Substitutions in an antibody Fv directed at a Clostridiaceae nuclease domain

The target was a Phage-Barnase-EndoU-ColicinE5/D-RelE like nuclease 3 domain-containing protein from Clostridiaceae.

Target sequence, possibly a single domain: MKGYIRVGKIHSKVARLAGFNANGDVFASPGVYKHIRKRHFKQLGQNAIDNMTAIMKSILSSPDFIGHDPEKGATSIELVKKAGPFILLALEVDTENNYIYVASLYPLTEGKICSRLHSGRLIPLTSISEFKHLEKKIL

Starting Fv, with each chain numbered sequentially: VH: QVQLQQSGAELMKPGASVKISCKATGYTFTNYFFEWVKQRPGHGLEWIGEILQGVNLTNYNEKFKGKATFTADTSSNTAYMQLSSLTSEDSAVYYCARRVYLGFLAMLYWGQGTSVTVSS VL: DIKMTQSPSSMYASLGERVTITCKASQDVKKHVSWFQQKPGKSPKTLIYRTSYLADGVPSRFSGSGSGQDYSLTISSLEYEDMGIYYCLQSYSMPSTFGSGTKLEIK

Computed backbone of the complex, before any changes:
């Protein structure tokens, strides 16, 4: 795909844990960079905006929490990493073209993280260490 | 074989503070969540709050804000709850529990309980 | 806070009977309901999580069901070891809240 950047991978066991109906490579379009800049600049700040690809790659390689948007169900996965603020990377599957794409990148407040962890919308990735043999396949 | 061992019974004076410990041992899963629960004699169970081990995020039941304070020591796999400004209403058995939340299994491991008695 | 209204508060049942305990939430809790058993002088024990999933080591005579605001725990055939107090818990909305408990006694 022209102009698309591969930013990481979702392994099948991570997808299953999060209830996500896809696995494989993750792509960021030029359009999503414009969207994130337009919608989330004030919350993210200039440094995050200048380093969006690196932040996406960092979250995909070592997320702290995983889940999905309950309104989107199995076609979405959310990855969260604490890097000063808590930053959410939203991914979706394009069912017509069968690929995983970055939908958004934005910070979450500590209050939202706490409530989502409490309800189980987000789960800690360290819970996966109880399935110790799966760690290398997730990352 | 996960076991949660709590500190022993405490007899306290009104106005004092007490610190309850909860140490997790066993062939191990890493669990982030320590849950704290209050049970008064002849009463039901009351959720006090939780601490996410590792990142030390806390969730408090608003009823217990200012009363309970959570900390954790990751190197010893031990969580702590401090109760401040004790009154007779704080006399209860306090349980710790660990929540494992894996999408297809969410299981609590429970400590044996710690009895706190506040004499007037 | 979400109120969990647990019924009955106590009951007597015979060995081999089918027993059903209910909890009604004050709002939709999206199946985030757990059930616990507490025997005298013991810590609570988890029976059911996420409405219907049986915890490891819990006998298959225990089952859970429900959706929205209405949830139940069923013991298909009561055994002597099932005596104790049963609690439901919602964990959808903070603070998590327990039902008031059901004391189960054998005739």
């Amino acid at each position: 795909m022209k102009g698309y950047i591969r930013v990481g991978k979702i392994h099948s066991k991570v997808a299953r844990l999060a209830g996500f109906n896809a696995n494989g490579d993750v792509f960021a379009s030029p359009g999503v960079y414009k969207h994130i800049r337009k919608r989330h600049f004030k919350q993210l700040g200039q440094n995050a905006i200048d380093n969006m690809t690196a932040i996406m790659k960092s979250i995909l390689s070592s997320p702290d929490f995983i889940g999905h948007d309950p309104e989107k169900g199995a076609t979405s996965i959310e990855l969260v990493k604490k890097a000063g603020p808590f930053i959410l990377l939203a991914l979706e599957v394009d069912t017509e073209n069968n690929y995983i794409y970055v939908a958004s990148l934005y910070p979450l407040t500590e209050g939202k993280i706490c409530s989502r962890l409490h309800s189980g919308r987000l789960i800690p990735l360290t819970s996966i260490s109880e399935f110790k043999h799966l760690e290398k396949k997730i990352l | 074989q996960v076991q949660l061992q709590q500190s022993g019974a405490e007899l306290m004076k009104p106005g004092a503070s007490v610190k309850i410990s909860c140490k997790a041992t066993g062939y191990t899963f890493t669990n982030y969540f320590f849950e704290w629960v209050k049970q008064r004699p002849g009463h039901g169970l009351e959720w006090i709050g939780e601490i996410l081990q590792g990142v030390n995020l806390t969730n408090y039941n608003e009823k217990f804000k200012g009363k309970a304070t959570f900390t954790a020591d990751t190197s010893s796999n031990t969580a702590y709850m401090q109760l401040s400004s004790l009154t007779s209403e704080d006399s209860a058995v306090y349980y710790c529990a660990r929540r494992v939340y894996l999408g297809f299994l969410a299981m609590l491991y429970w400590g044996q309980g710690t009895s706190v008695t506040v004499s007037s | 806070d979400i109120k969990m209204t647990q019924s009955p508060s106590s009951m007597y049942a015979s060995l081999g009977e089918r027993v059903t305990i209910t909890c009604k939430a004050s709002q939709d809790v999206k199946k985030h309901v757990s059930w616990f058993q507490q025997k005298p002088g013991k810590s609570p024990k988890t029976l059911i999580y996420r409405t219907s999933y049986l915890a490891d080591g819990v006998p298959s005579r225990f089952s859970g069901s429900g959706s929205g605001q209405d949830y139940s725990l069923t013991i298909s055939s009561l055994e002597y070891e099932d005596m104790g107090i049963y609690y439901c818990l919602q964990s959808y909305s903070m603070p998590s809240t327990f039902g008031s408990g059901t004391k189960l006694e054998i005739k």

All structures and outcomes here were computed predictions, not measurements.

In round 1, VH L57W/N59Y was predicted to weaken binding. VH Leu57 had rested on target Phe86, Glu110 and Cys114, while VH Asn59 hydrogen-bonded to the Cys114 backbone. The variant could not be placed reliably, perhaps because the rings crowded this patch.

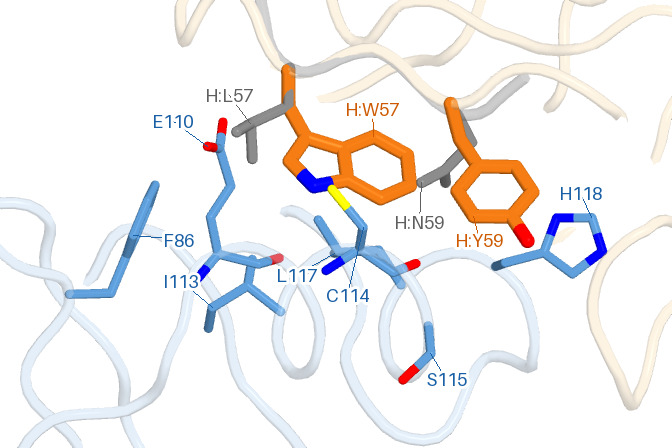
VH L57W/N59Y overlaid on the earlier pose near target Phe86, Glu110 and Cys114, with old side chains gray, new ones orange and target residues blue. Each close-up shows one of several predicted models, with close polar atoms joined by dashes; the text goes by what most predictions agree on, which may be fewer bonds.

Round 2, VH T30H with VL S96Y, underperformed the starting design in silico. VH Thr30 had only grazed the target, but VL Ser96 had hydrogen-bonded to target His118. No dependable pose emerged; a tyrosine may have been too large to replace that serine.

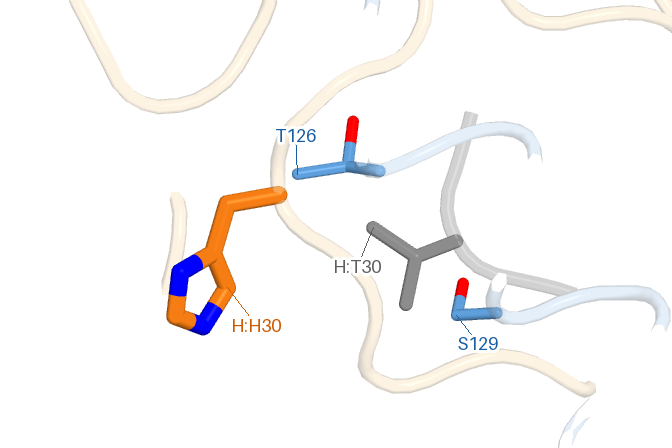
VH T30H overlaid on the earlier pose near target Thr126 and Ser129.

VH L52K/Y101K, in round 3, was expected to reduce affinity. VH Leu52 had lain against target Phe65 and Pro124, and VH Tyr101 against Ile123. Lysines probably suited these nonpolar surfaces poorly, although the variant's placement was too uncertain to tell.

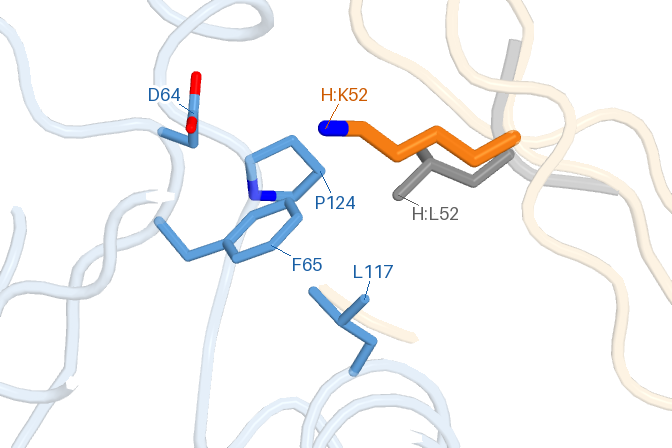
VH L52K overlaid on the earlier pose near target Phe65 and Pro124.

Round 4 introduced VH Y27S/F104L, which was predicted to strengthen binding and became the incumbent, the design on which further substitutions were made. VH position 27 made no consistent contact before or after. Neither had VH Phe104, but Leu104 in CDR-H3 settled against target Ala18, His68 and Ile123, suggesting that a branched aliphatic chain fitted there. VH Arg99 also gained a hydrogen bond to the target Leu117 backbone.

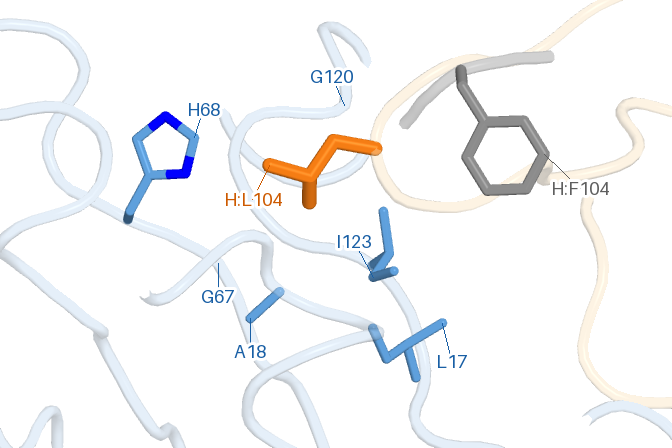
VH F104L near target Ala18, His68 and Ile123, with the old binder overlaid on the new pose.

In round 5, VH F33Q with VL H32Y outperformed the incumbent in silico and replaced it. VH Gln33 gave up the phenylalanine's contact with target Leu117, which VH Leu52 took over as the pose shifted. VL Tyr32 traded the histidine's hydrogen bond to the target Ser119 backbone for packing against Pro70, Ser119 and Arg121. That broader contact may have helped, but neither substitution was tested alone.

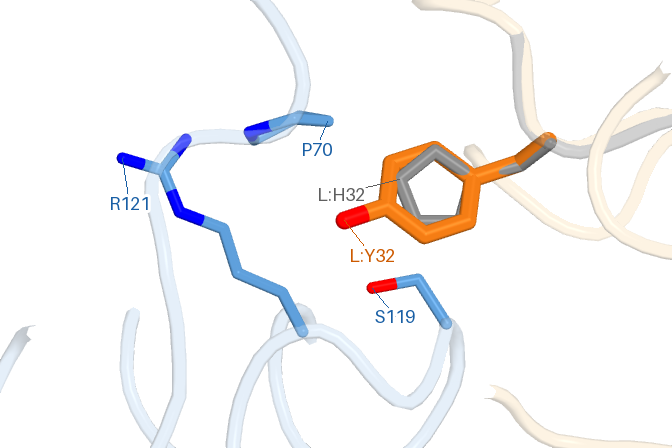
VL H32Y near target Pro70, Ser119 and Arg121, with the old binder overlaid on the new pose.

Round 6, VH Y101W with VL K30N, was predicted to impair binding severely. VH Trp101 kept the contact with target Ile123 and added Gly120 and Ser127, while VL position 30 remained marginal. However, VL Tyr32 lost target Pro70 and Arg121, and VL Ser91 lost a backbone hydrogen bond to His118. Local gains may have cost the fit elsewhere.

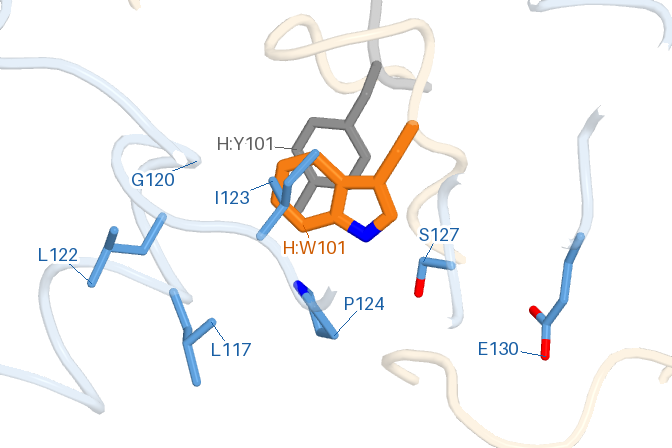
VH Y101W near target Gly120, Ile123 and Ser127.

VH L104D with VL Y32M scored far below the incumbent in round 7. The pose moved, VH Asp104 merely brushed the site that leucine had filled, and VL Met32 barely reached target Ser119. Burying a carboxylate is costly, which may explain the retreat from target Ala18 and Ile123.

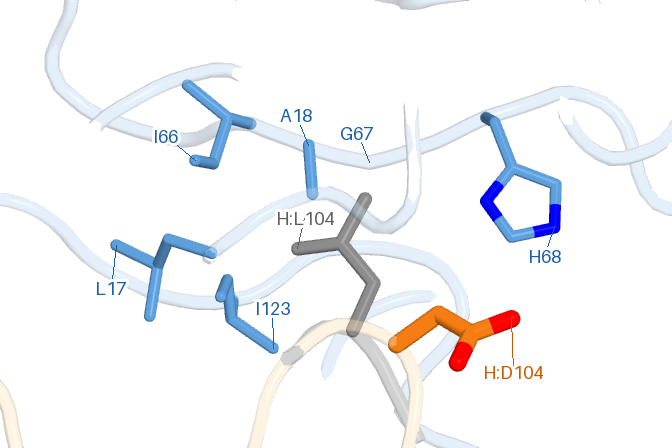
VH L104D near target Leu17, Ala18, His68 and Ile123.

Round 8 combined VH Y101M with VL M94Q and was expected to reduce affinity sharply. It removed the ring beside target Ile123 and put a polar amide where methionine had touched target His118. No reliable pose remained to show which mattered.

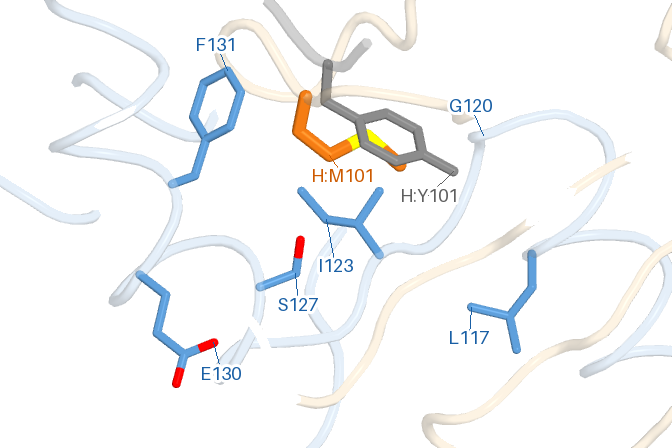
VH Y101M near target Leu117 and Ile123.

In round 9, VH V55L/R99I was predicted to improve binding and became the incumbent. In a shifted pose, the longer VH Leu55 kept target Phe65 and exchanged Pro124 for Phe86. VH Ile99 packed against target His118, replacing the arginine's hydrogen bond to that residue's backbone, and VH Glu35 gained a hydrogen bond to His118. Nonpolar cover alongside an acidic partner plausibly suited the histidine.

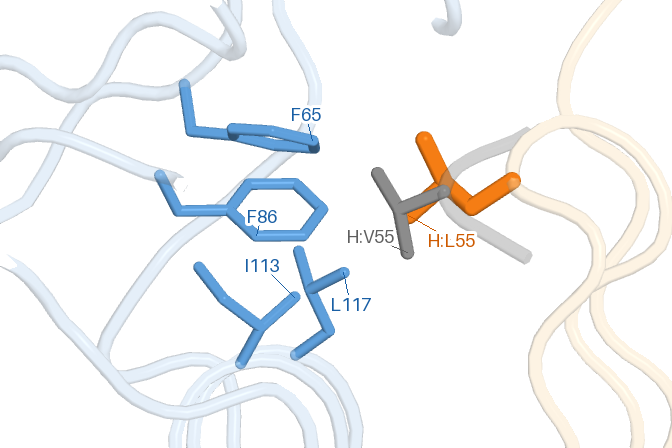
VH V55L near target Phe65 and Phe86, with the old binder overlaid on the new pose.

Round 10, VH S27Y/Q53M, underperformed by a wide margin in silico. The restored VH Tyr27 reached target His133, while VH position 53 stayed out of steady contact. VH Leu52 lost target Cys114, Ile99 lost His118 and Tyr101 lost its packing on Leu117, so peripheral gains apparently failed to offset central losses.

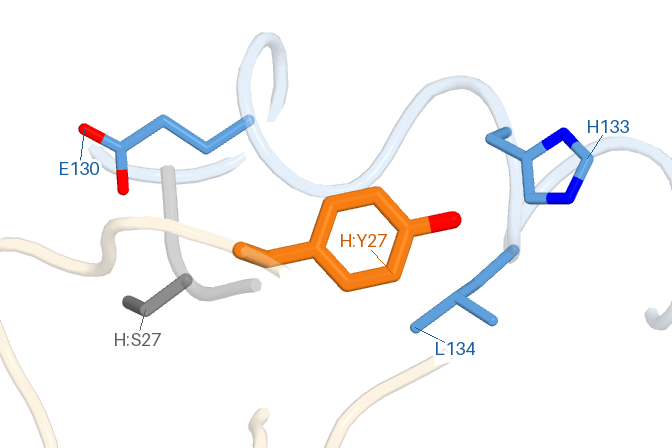
VH S27Y near target Glu130 and His133, with the old binder overlaid on the new pose.

For round 11, VH L52I with VL S91I, the prediction was weaker binding. VH Ile52 touched target Cys114 and Leu117 as leucine had, and VL Ile91 added His118 to the serine's contact with Ser119. VH Leu57 lost target Phe86, but the contacts offered no clear explanation.

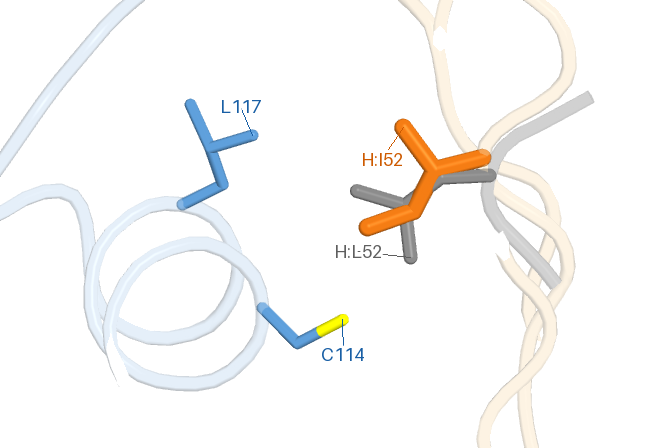
VH L52I near target Cys114 and Leu117.

VL K31D/M94A, in round 12, scored about level with the incumbent and was not kept. VL position 31 had no steady contact either way. VL Ala94 largely gave up the methionine's packing against target Ser115 and His118, suggesting that it was dispensable, though VL Tyr32 regained Arg121 and may have compensated.

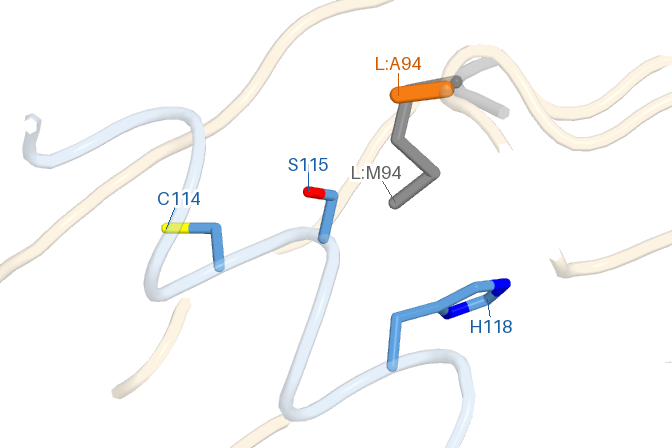
VL M94A near target Ser115 and His118.

In round 13, VH N31Y/A106Q was expected to reduce affinity. VH Tyr31 made a new contact with target Pro124, and VH Gln106 hydrogen-bonded to the backbone of His118 and Ser119, which alanine had only skimmed. Yet VH Leu57 lost target Phe86, Ile99 lost His118 and Tyr101 lost its hydrogen bond to Leu117. The glutamine may have displaced its neighbours.

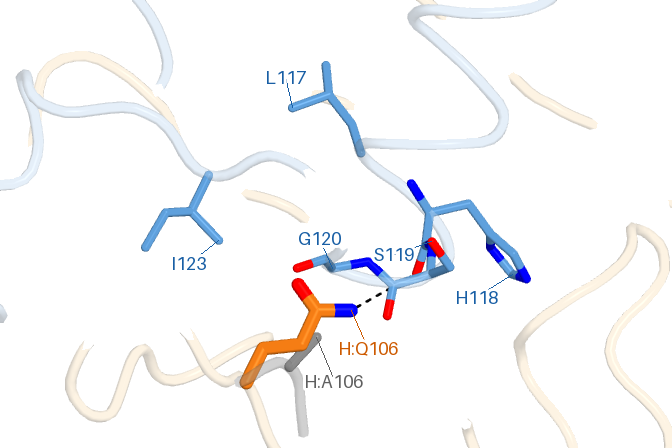
VH A106Q near target His118, Ser119 and Gly120.

Round 14 reverted two positions, VH L104F and VL Y32H, and scored below the incumbent. Both residues touched the same target residues as before, although VH Trp47 and VL Ser96 lost their packing against target His118. Matching contacts evidently did not guarantee an equal fit.

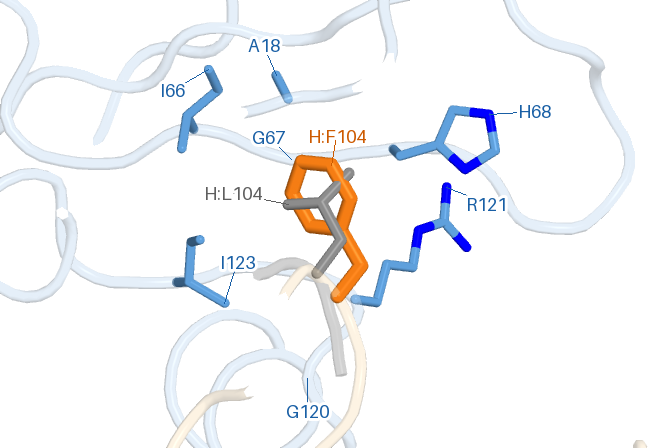
VH L104F near target Ala18, Ile66, Gly67, His68 and Ile123.

VH F29T/A106Q was predicted to weaken binding in round 15. VH Thr29 grazed target Ser127 and Ser129, where phenylalanine had lacked steady contact, and VH Gln106 rested on Gly120. The pose shifted, separating VH Glu35 from target His118, Leu52 from Cys114 and Leu57 from Phe86. This again hinted at too little room for glutamine.

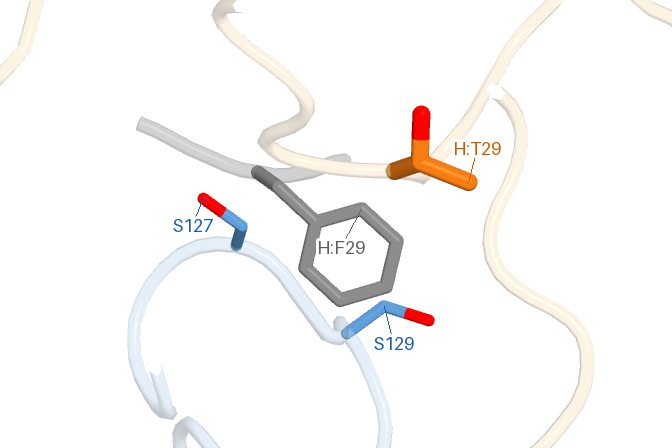
VH F29T near target Ser127 and Ser129, with the old binder overlaid on the new pose.

Round 16, VH G103D with VL S96R, fell far below the incumbent in silico. VH position 103 stayed at the fringe of the interface. VL Arg96 still touched target His118, hydrogen-bonding to its backbone, but the pose moved and the same VH contacts were lost as in round 15. As in round 2, bulk in place of the serine may have been disruptive.

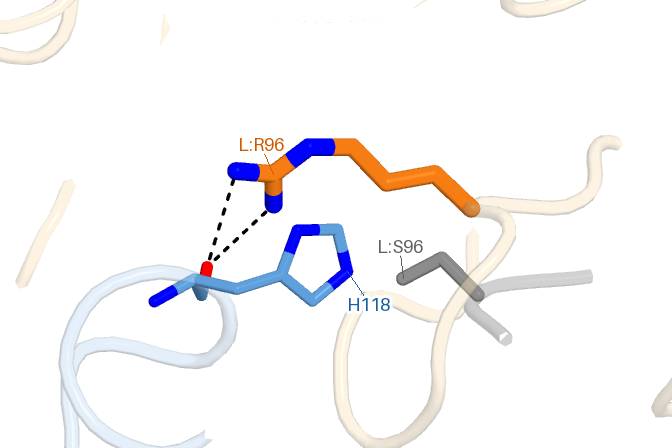
VL S96R beside target His118.

In round 17, VH L57F/L105I was predicted to impair binding greatly. VH Phe57 kept target Phe86 and Cys114, left Glu110 and reached Ile113 and Leu117, while VH position 105 made no steady contact. VH Glu35 and Ile99 lost target His118, and Leu52 lost Cys114. Together with round 1, this suggested that a ring at position 57 fitted poorly.

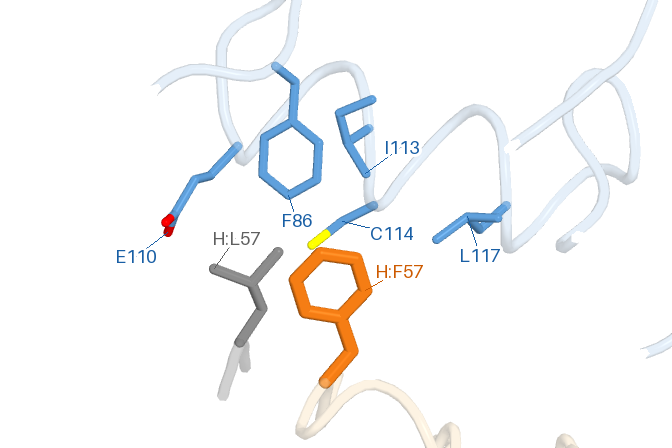
VH L57F near target Phe86, Ile113, Cys114 and Leu117.

The best design overall came from round 9. It carried VH Y27S/F33Q/V55L/R99I/F104L and VL H32Y, had a confidently modelled interface, and was predicted to bind far more strongly than the starting Fv.

Final Fv: VH: QVQLQQSGAELMKPGASVKISCKATGSTFTNYQFEWVKQRPGHGLEWIGEILQGLNLTNYNEKFKGKATFTADTSSNTAYMQLSSLTSEDSAVYYCARIVYLGLLAMLYWGQGTSVTVSS VL: DIKMTQSPSSMYASLGERVTITCKASQDVKKYVSWFQQKPGKSPKTLIYRTSYLADGVPSRFSGSGSGQDYSLTISSLEYEDMGIYYCLQSYSMPSTFGSGTKLEIK

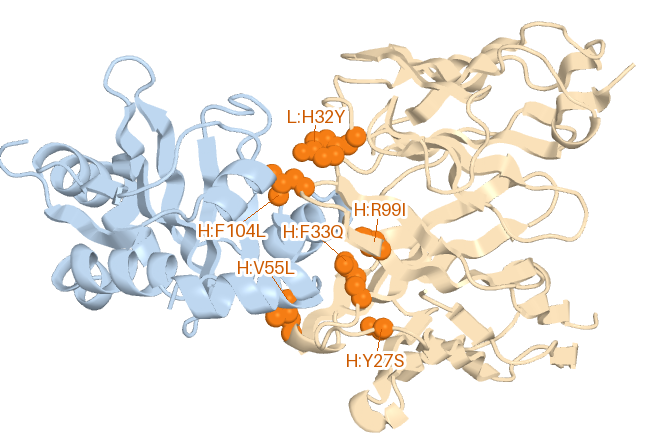
The final complex, with the target pale blue, the binder pale orange and side chains that differ from the start as orange spheres.

Because substitutions came in pairs, the preferences at single positions remained inferences. The predictions favored enclosing target His118 with hydrogen-bonding partners (VH Glu35, VH Glu50 and the small VL Ser96) and nonpolar walls (VH Trp47 and Ile99). They favored leucines at VH 52, 55 and 57 over the target's Phe65, Phe86, Cys114 and Leu117, and another at VH 104 against Ala18, Ile66, Gly67, His68 and Ile123. Tyrosine was preferred at VH 101, where it hydrogen-bonded to the target Leu117 backbone and covered Ile123 and Pro124, and at VL 32 beside Ser119.

The predictions argued against charge at VH 52, 101 or 104, rings at VH 57, large side chains at VL 96 and glutamine at VH 106. New contacts were generally not worth having when they loosened the hold on target His118 and the neighbouring nonpolar patch.